# Fitting a nanobody to a bacterial four-helix bundle

The nanobody covers two helical stretches on the surface of a bacterial four-helix bundle protein. Both carry acidic side chains, interspersed with lysines, glutamines and small nonpolar patches. Every structure and binding effect described here is computed, with nothing measured experimentally.

Target sequence: MKDFRKLNVWQKAHELALEVYGATASFPRDEIYGLTSQIRRACVSIPANIAEGCGGQGDAEFGRFLQIAMGSASELEYHLILARELGFLKEEDSASLNKQVTEVKRMITVLIQRVKRLAVGSQPSTLRSQRSAVAESR

Starting nanobody: QVQLVESGGGLVRTGGSLRLSCAASGSLNQKYKMKWYRQAPGLQREWIATILYISDPHYASSVEGRFTGSRENEETVYLYLNNLEPEDTAVYYCEVVVYATGESYWGQGTQVTVSS

In silico complex, binder last:
């Protein structure tokens, strides 16, 4: 069982969720149950799925939750585009959030590729190496 | 209420360096984002840096490579101004935005003057 708090990708995904909450607090009230709700659900889903994957057994389950987290990150990217084009985000916030989600997606991609390589050539010792590599992914 | 105090401004020659600091105080018991802005005479306030907790700071293109931000703790951030030029002359401001509410607070600013 992995401690998700020690994963750099989780720490950055959690920071991104905080940043989204701060940036969306000033969205129009008409959006409380619209875009505000949708964007917050997407951003929270990223660190939540990483954490859930850490609670499971084995690298295959971790990889599955990383794929779900990646889907949520892509959904967040779309919400950020829409929020910017509707004028809900300050330019510096839009730029900062896009950089953050891009970095989180890069880190998830590296981890997914790592899990895939170990699963193809896996042996018991390879699985232990996989867990160490996940901790080092930043 | 959150109060912000910027400090570290002053007069420096072209090519010089300064360290600005921003200290937040108050009873929010919450995390907040901290951003740096500047305003040159007769111009609009310009965003220059966002200081994050985990990720590296983000910078405006006008200062990237010369300015470096850092966080000392939850209440104090720094902005290192290196290789200063006369066009960097401005009042530098810190903004705090509370994550939970989006409420924004500003300091009074600190003057940076770069002489030729």
């Amino acid at each position: 069982m992995k401690d998700f708090r020690k994963l750099n990708v989780w720490q950055k995904a959690h920071e991104l969720a905080l940043e989204v909450y701060g940036a969306t607090a000033s969205f129009p009230r008409d959006e409380i149950y619209g875009l505000t709700s949708q964007i917050r659900r997407a951003c929270v889903s990223i660190p939540a799925n990483i954490a859930e994957g850490c609670g499971g057994q084995g690298d295959a389950e971790f990889g599955r939750f990383l794929q779900i987290a990646m889907g949520s990150a892509s959904e967040l990217e779309y919400h950020l585009i829409l929020a910017r084009e509707l004028g809900f985000l300050k330019e510096e916030d839009s730029a900062s959030l896009n950089k953050q989600v891009t970095e989180v997606k890069r880190m998830i991609t590296v981890l997914i590729q790592r899990v895939k390589r170990l699963a193809v050539g896996s042996q018991p010792s390879t699985l232990r190496s996989q867990r160490s590599a996940v901790a080092e992914s930043r | 209420q959150v109060q912000l105090v910027e400090s570290g401004g002053g007069l420096v020659r072209t090519g010089g360096s300064l360290r600005l600091s921003c200290a937040a105080s108050g009873s929010l018991n919450q995390k907040y984002k901290m951003k740096w802005y500047r305003q040159a005479p007769g111009l609009q306030r310009e965003w220059i840096a966002t200081i994050l907790y985990i990720s590296d700071p983000h910078y405006a293109s006008s200062v990237e490579g010369r300015f470096t931000g850092s966080r000392e703790n939850e209440e104090t951030v720094y902005l290192y101004l290196n290789n200063l030029e006369p066009e960097d002359t401005a009042v530098y401001y810190c903004e705090v935005v509370v994550y939970a509410t989006g409420e924004s607070y500003w300091g009074q600013g600190t003057q940076v003057t770069v002489s030729s």

Numbering runs sequentially along each chain, without an antibody scheme. At the start, the binder's CDR2 loop gathers around target Glu15, while Lys33 in CDR1 and Tyr99 in CDR3 reach target Glu19. Binder Lys35, Tyr37 and Trp47 meet target Glu92 on the other stretch. Each mutant carries script-chosen substitutions in the nanobody and is compared with the baseline, the best design so far.

## 1. L52E+S55G+E95R

L52E+S55G+E95R is expected to be a much weaker binder, and it cannot be placed reliably on the target. In the baseline's CDR2, Leu52 lies against target Glu19 and Gln100, and Ser55 hydrogen-bonds to target Glu15. Glutamate would bring negative charge to this acidic patch, and glycine removes a bonding hydroxyl. Arg95 in CDR3 might also repel target Lys90, but these effects cannot be separated.

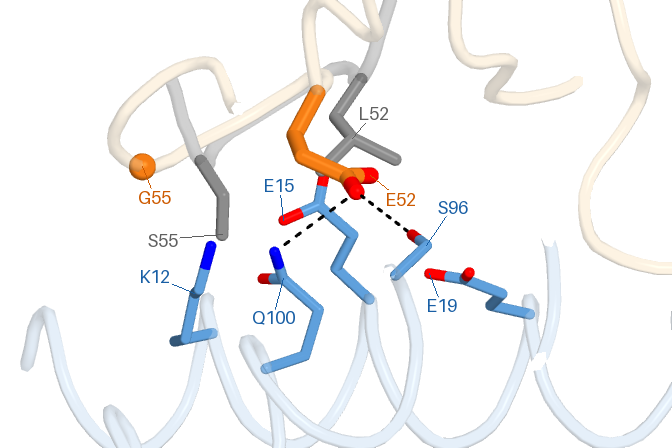
L52E and S55G near target Glu15, Glu19 and Gln100, with old side chains gray, new ones orange and target residues blue. Dashes in these pictures mark polar contacts in a single prediction; only those that persist from model to model count as bonds in the text.

## 2. L52M+I54V+Y99I

With L52M+I54V+Y99I, the modelled interface deteriorates sharply. Binder Met52 trades target Glu19 for Glu15, and the shorter Val54 no longer reaches target Gln11 and Lys12. In CDR3, Ile99 still touches target Leu18 and Glu19 but lacks tyrosine's hydrogen bond. Bonds to target Glu92 and Asp93 are also lost, and a new backbone bond from binder Ala100 to target Gly22 apparently cannot compensate.

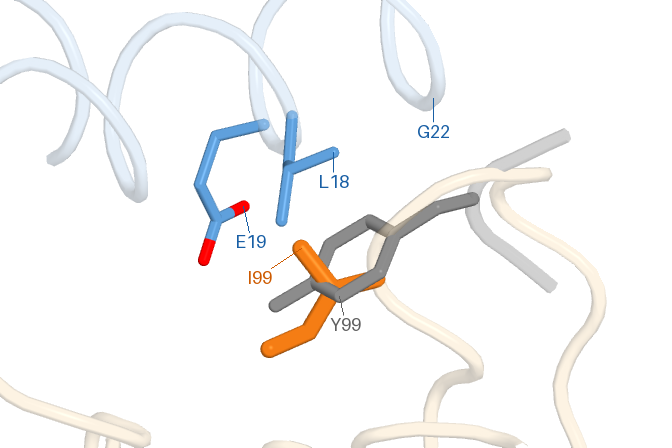
Y99I beside target Leu18, Glu19 and Gly22.

## 3. L52G+Y53Q

L52G+Y53Q is predicted to bind far more weakly, with no dependable bound arrangement. Binder Tyr53 holds target Glu15 through its backbone, which glutamine could in principle also do. Glycine removes the leucine that meets target Glu19 and Gln100 and may loosen CDR2, although neither substitution is tested alone.

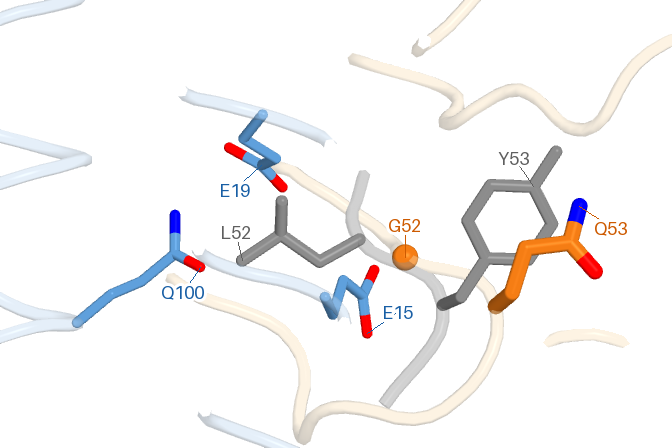
L52G and Y53Q with target Glu15, Glu19 and Gln100.

## 4. Y53N+H58Y

Y53N+H58Y is expected to be a weaker binder. In CDR2, Asn53 preserves the backbone bond to target Glu15. Binder Tyr58 rests against target Ala95, Ser96 and Lys99 but gives up histidine's hydrogen bond to Ser96. The larger ring may fit this part of the helix less comfortably.

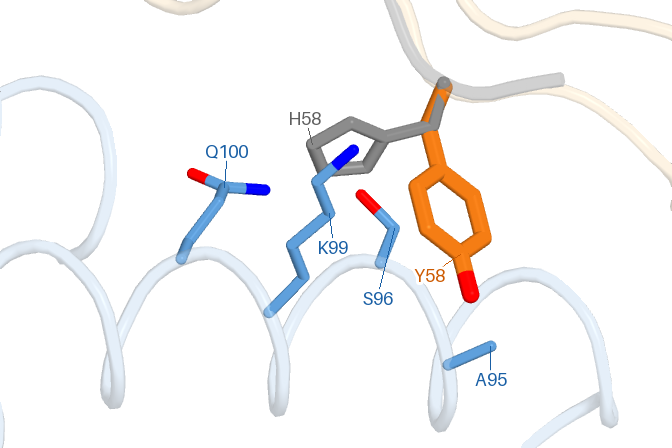
H58Y facing target Ala95, Ser96, Lys99 and Gln100.

## 5. K31F+K33S+Y53K

The modelled interface improves with K31F+K33S+Y53K, which becomes the baseline. In CDR1, Phe31 makes no lasting target contact, and Ser33 replaces lysine's salt bridges to target Glu19 and Asp93 with hydrogen bonding to Glu19. Binder Lys53 keeps the backbone bond to target Glu15, and its charge may suit the acidic surroundings. Binder Lys35 loses both a salt bridge to target Glu92 and an unfavorable approach to target Lys90. No single substitution can take the credit.

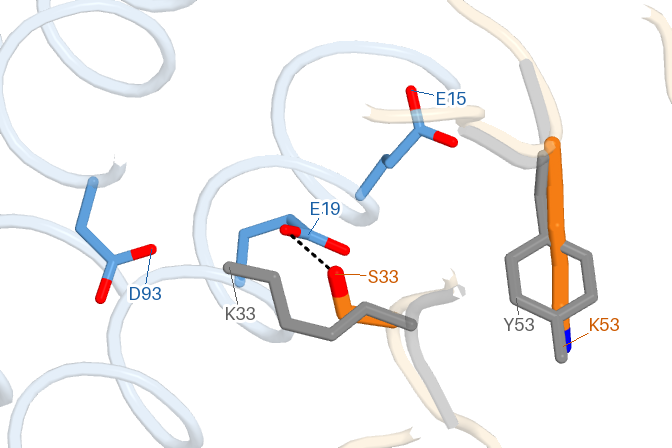
K33S and Y53K near target Glu15, Glu19 and Asp93.

## 6. M34R+L52G+H58T

M34R+L52G+H58T gives weaker predicted binding than the new baseline. Position 34 in CDR1 has no persistent target contact before or after. Binder Gly52 only grazes target Glu15, where leucine spans Glu15, Glu19 and Gln100, and binder Ile54 loses its packing against Glu15 too. Binder Thr58 settles on target Ala95 and Ser96. New contacts appear elsewhere, but probably do not make up for the hollow in CDR2.

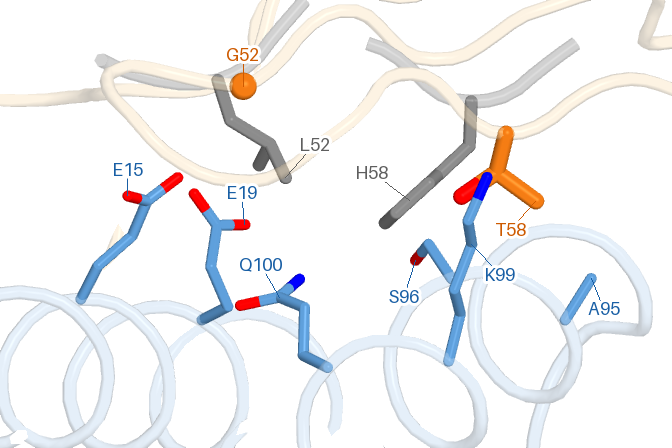
H58T and L52G with target Glu15, Glu19, Ala95, Ser96 and Gln100.

## 7. S55Y+Y99V

S55Y+Y99V is expected to be a far weaker binder, and no convincing complex emerges. Binder Ser55 bonds to target Glu15 through both backbone and hydroxyl, a close arrangement that a tyrosine ring would plausibly crowd. Valine also removes the CDR3 ring that covers target Leu18 and Glu19.

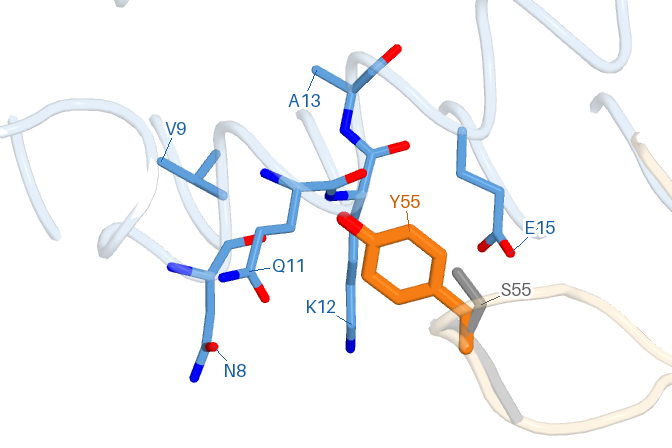
S55Y laid onto the baseline pose, near target Gln11, Lys12 and Glu15.

## 8. L52I+V97A+Y99W

Predicted binding falls steeply for L52I+V97A+Y99W, leaving its position on the target uncertain. Isoleucine branches closer to the backbone than binder Leu52, which could disturb the fit among target Glu15, Glu19 and Gln100. In CDR3, alanine trims a marginal contact with target Gly22, while tryptophan adds bulk near target Leu18. Which change matters most is unresolved.

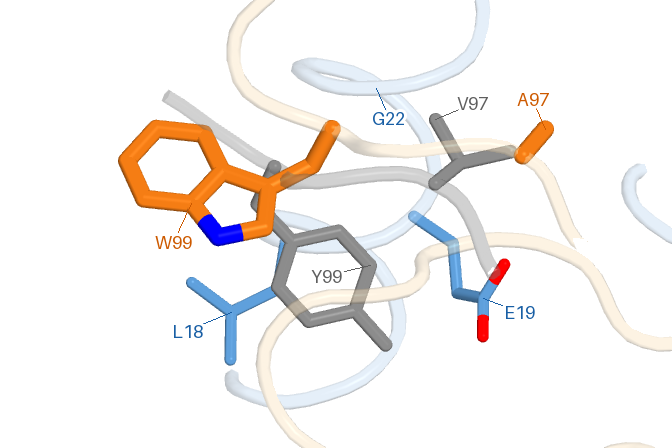
Y99W and V97A beside target Leu18, Glu19 and Gly22.

## 9. S55R+Y99V+T101W

S55R+Y99V+T101W is expected to bind much more weakly and yields no trustworthy placement. Arginine complements target Glu15 in charge, but may be too long to reproduce the hydrogen bonds of binder Ser55. CDR3 changes shape at the same time, losing its ring over target Leu18 and gaining a large one where binder Thr101 only brushes target Ala25.

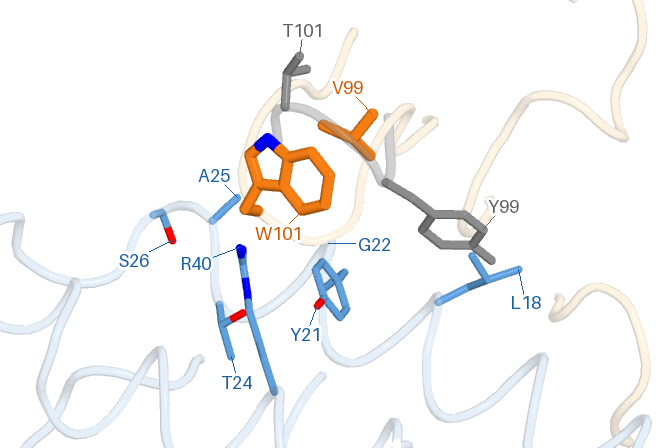
Y99V and T101W laid onto the baseline pose, near target Leu18, Gly22 and Ala25.

## 10. L52M+S55T+Y99P

With L52M+S55T+Y99P, the modelled interface deteriorates. Binder Thr55 retains a hydroxyl and the hydrogen bonds to target Glu15. Binder Met52 still meets target Glu15 and Gln100, and Pro99 in CDR3 still meets target Leu18, but both let go of target Glu19. The contacts therefore point toward methionine or proline more than threonine.

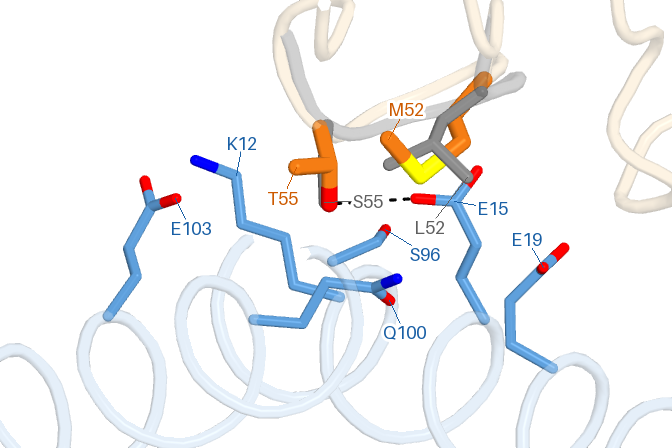
L52M and S55T among target Glu15, Glu19 and Gln100.

## 11. E95I+Y99H

E95I+Y99H leaves predicted binding essentially unchanged, so the baseline stays. In CDR3, Ile95 gives up only a faint contact with target Lys90. Binder His99 reproduces tyrosine's contacts with target Leu18 and Glu19, hydrogen bond included, and adds a backbone bond to target Gly22. A smaller polar ring seems acceptable here, though the pair brings no net gain.

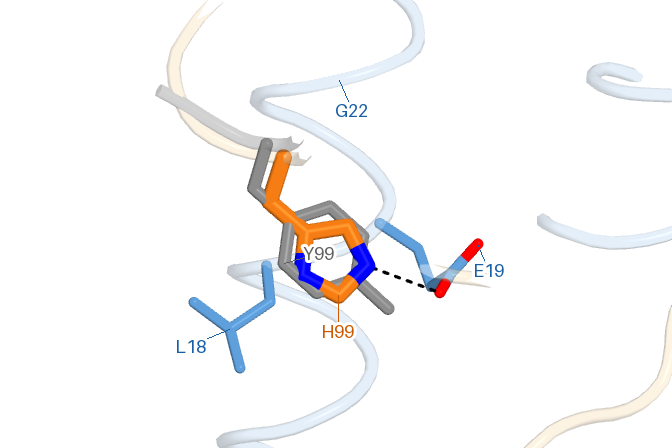
Y99H against target Leu18, Glu19 and Gly22.

## 12. K53G+Y59P+Y99H

K53G+Y59P+Y99H is expected to be a much weaker binder, without a well-defined complex. Because binder His99 is tolerated in the previous mutant, suspicion falls on CDR2. Glycine could loosen the backbone that bonds to target Glu15. Binder Tyr59 scarcely reaches target Lys99, but proline there removes a backbone hydrogen-bond donor and could distort the strand.

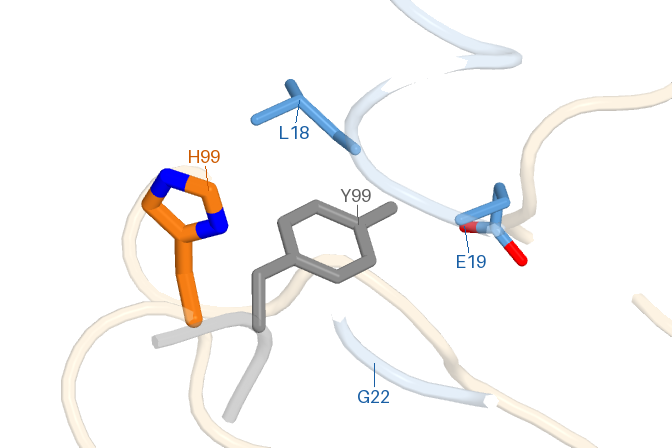
Y99H laid onto the baseline pose, with target Leu18, Glu19 and Gly22.

## 13. Y99F+G102R

The modelled interface deteriorates greatly with Y99F+G102R. In CDR3, Phe99 keeps target Leu18 but loses target Glu19. Binder Arg102, replacing a glycine at the edge of the interface, lies against target Ala25 and approaches target Arg40. Repulsion between the arginines is a plausible cost, though it is not isolated from the loss of tyrosine's hydroxyl.

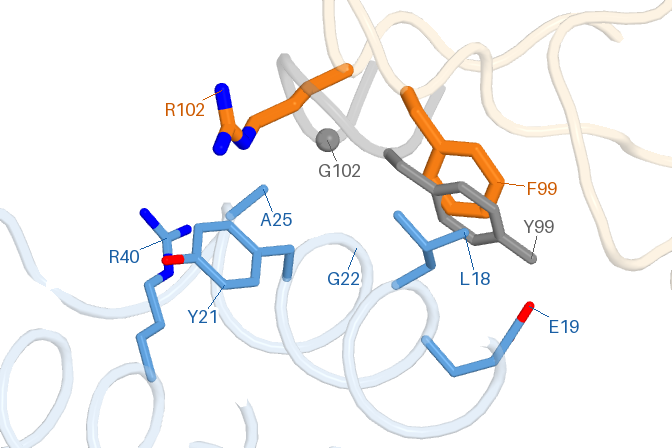
Y99F and G102R near target Leu18, Glu19, Ala25 and Arg40.

## 14. H58T+Y99R

H58T+Y99R is expected to be a stronger binder and becomes the baseline. Binder Thr58 fits against target Ala95, Ser96 and Lys99, giving up histidine's hydrogen bond to Ser96 and contact with Gln100. Binder Arg99 merely skims target Leu18, so a bond from this position to target Glu19 appears dispensable. Meanwhile, binder Tyr32, Lys35 and Trp47 gain contacts with target Leu18, Glu92 and Ala95, respectively. The benefit may come from closer seating of the whole face, and it belongs to the pair, since Thr58 also appears in mutant 6.

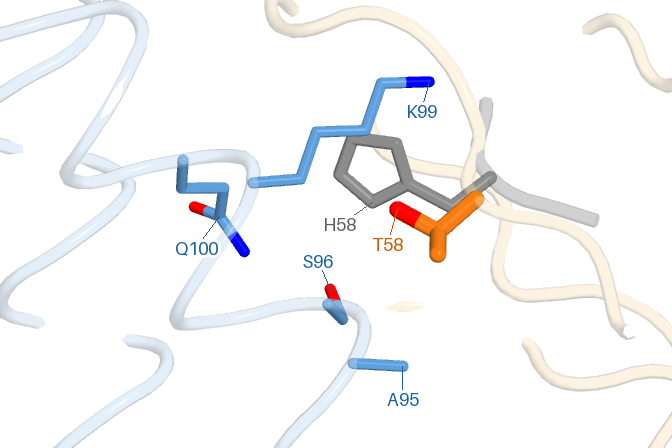
H58T beside target Ala95, Ser96, Lys99 and Gln100.

## 15. K35R+D56V+T58S

With K35R+D56V+T58S, the modelled interface deteriorates severely. In CDR1, Arg35 forms salt bridges with target Glu92 and Asp93 but also approaches the positive target Lys90. Binder Ser58, lacking threonine's methyl group, keeps only target Ser96, although binder Val56 now meets target Lys99. Contacts with target Glu15, Glu19 and Gly22 also slip, suggesting that the disturbance spreads across the interface.

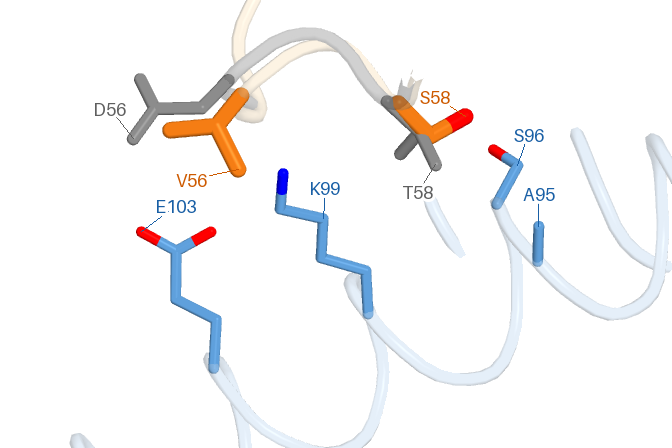
T58S and D56V with target Ala95, Ser96 and Lys99.

## 16. S33N+I54Y+S55K

S33N+I54Y+S55K is predicted to be a far weaker binder, and the nanobody shifts on the target. Binder Asn33 loses serine's hydrogen bonds to target Glu19. In CDR2, Tyr54 moves to target Leu18 and Lys55 pairs with target Glu19, both abandoning target Glu15. The larger side chains probably cannot fit the original arrangement, and the new salt bridge does not rescue the mutant.

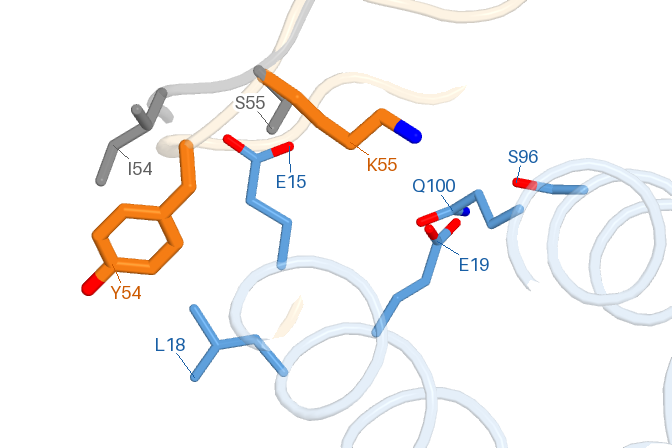
I54Y and S55K near target Glu15, Leu18 and Glu19, with the old binder laid onto the new pose.

## 17. K35R+I54T+S55E

K35R+I54T+S55E is expected to bind far more weakly, and no reliable docking is found. Binder Glu55 would put a carboxylate where serine donates hydrogen bonds to target Glu15, inviting repulsion. Binder Thr54 offers less nonpolar surface to target Gln11 and Lys12, and Arg35 in CDR1 may again approach target Lys90.

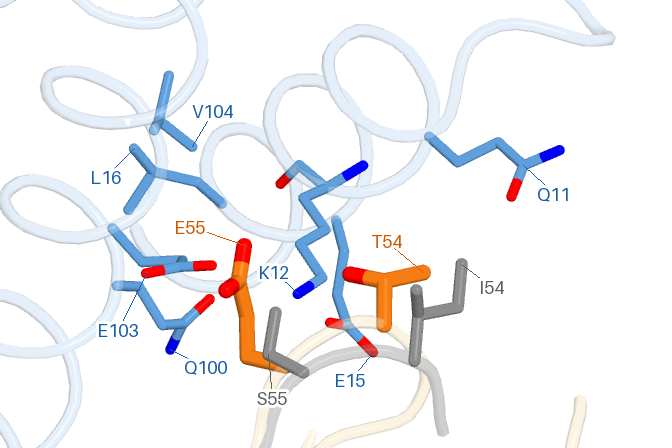
S55E and I54T laid onto the baseline pose, near target Gln11, Lys12 and Glu15.

## What the target wants from a binder

The best design overall is mutant 14, which carries K31F+K33S+Y53K+H58T+Y99R relative to the start. It is expected to be a stronger binder than the starting nanobody, and its interface is modelled with confidence.

Final nanobody: QVQLVESGGGLVRTGGSLRLSCAASGSLNQFYSMKWYRQAPGLQREWIATILKISDPTYASSVEGRFTGSRENEETVYLYLNNLEPEDTAVYYCEVVVRATGESYWGQGTQVTVSS

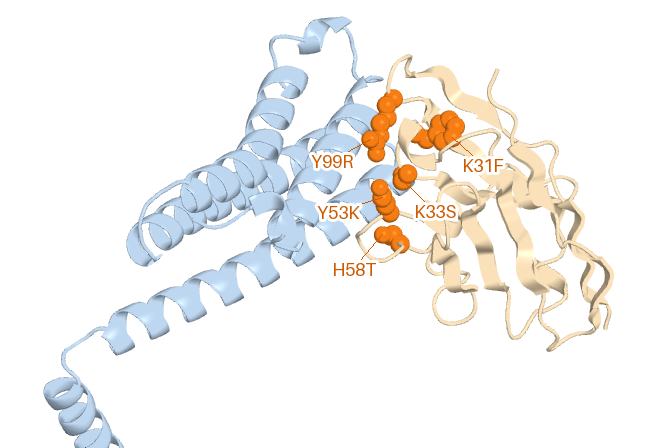
The final complex, with the target pale blue, the binder pale orange and side chains that differ from the start as orange spheres.

The predictions favor a CDR2 loop that holds target Glu15 through the backbone of binder residues 53 to 55 and a small hydroxyl side chain at 55. Binder Leu52 and Ile54 supply the aliphatic packing around it. Every mutant altering position 52, 54 or 55 fares worse, although always with other substitutions present.

Nearby, the favored design uses a small polar Ser33 to bond with target Glu19, and an aromatic Tyr32 to cover target Leu18, Tyr21 and Gly22. Binder position 99 has some latitude, accepting tyrosine, histidine or arginine in suitable company. On the other helix, binder Lys35, Tyr37 and Trp47 surround target Glu92, with the lysine paired to target Asp93, while the binder's compact Thr58 fits target Ala95, Ser96 and Lys99.

The predictions argue against acidic residues facing target Glu15 and Glu19, bulk at binder positions 54 and 55, new glycines or prolines in CDR2, and arginines reaching toward target Arg40 or Lys90. On this charged surface, they favor close fit and well-placed hydrogen bonds over additional salt bridges.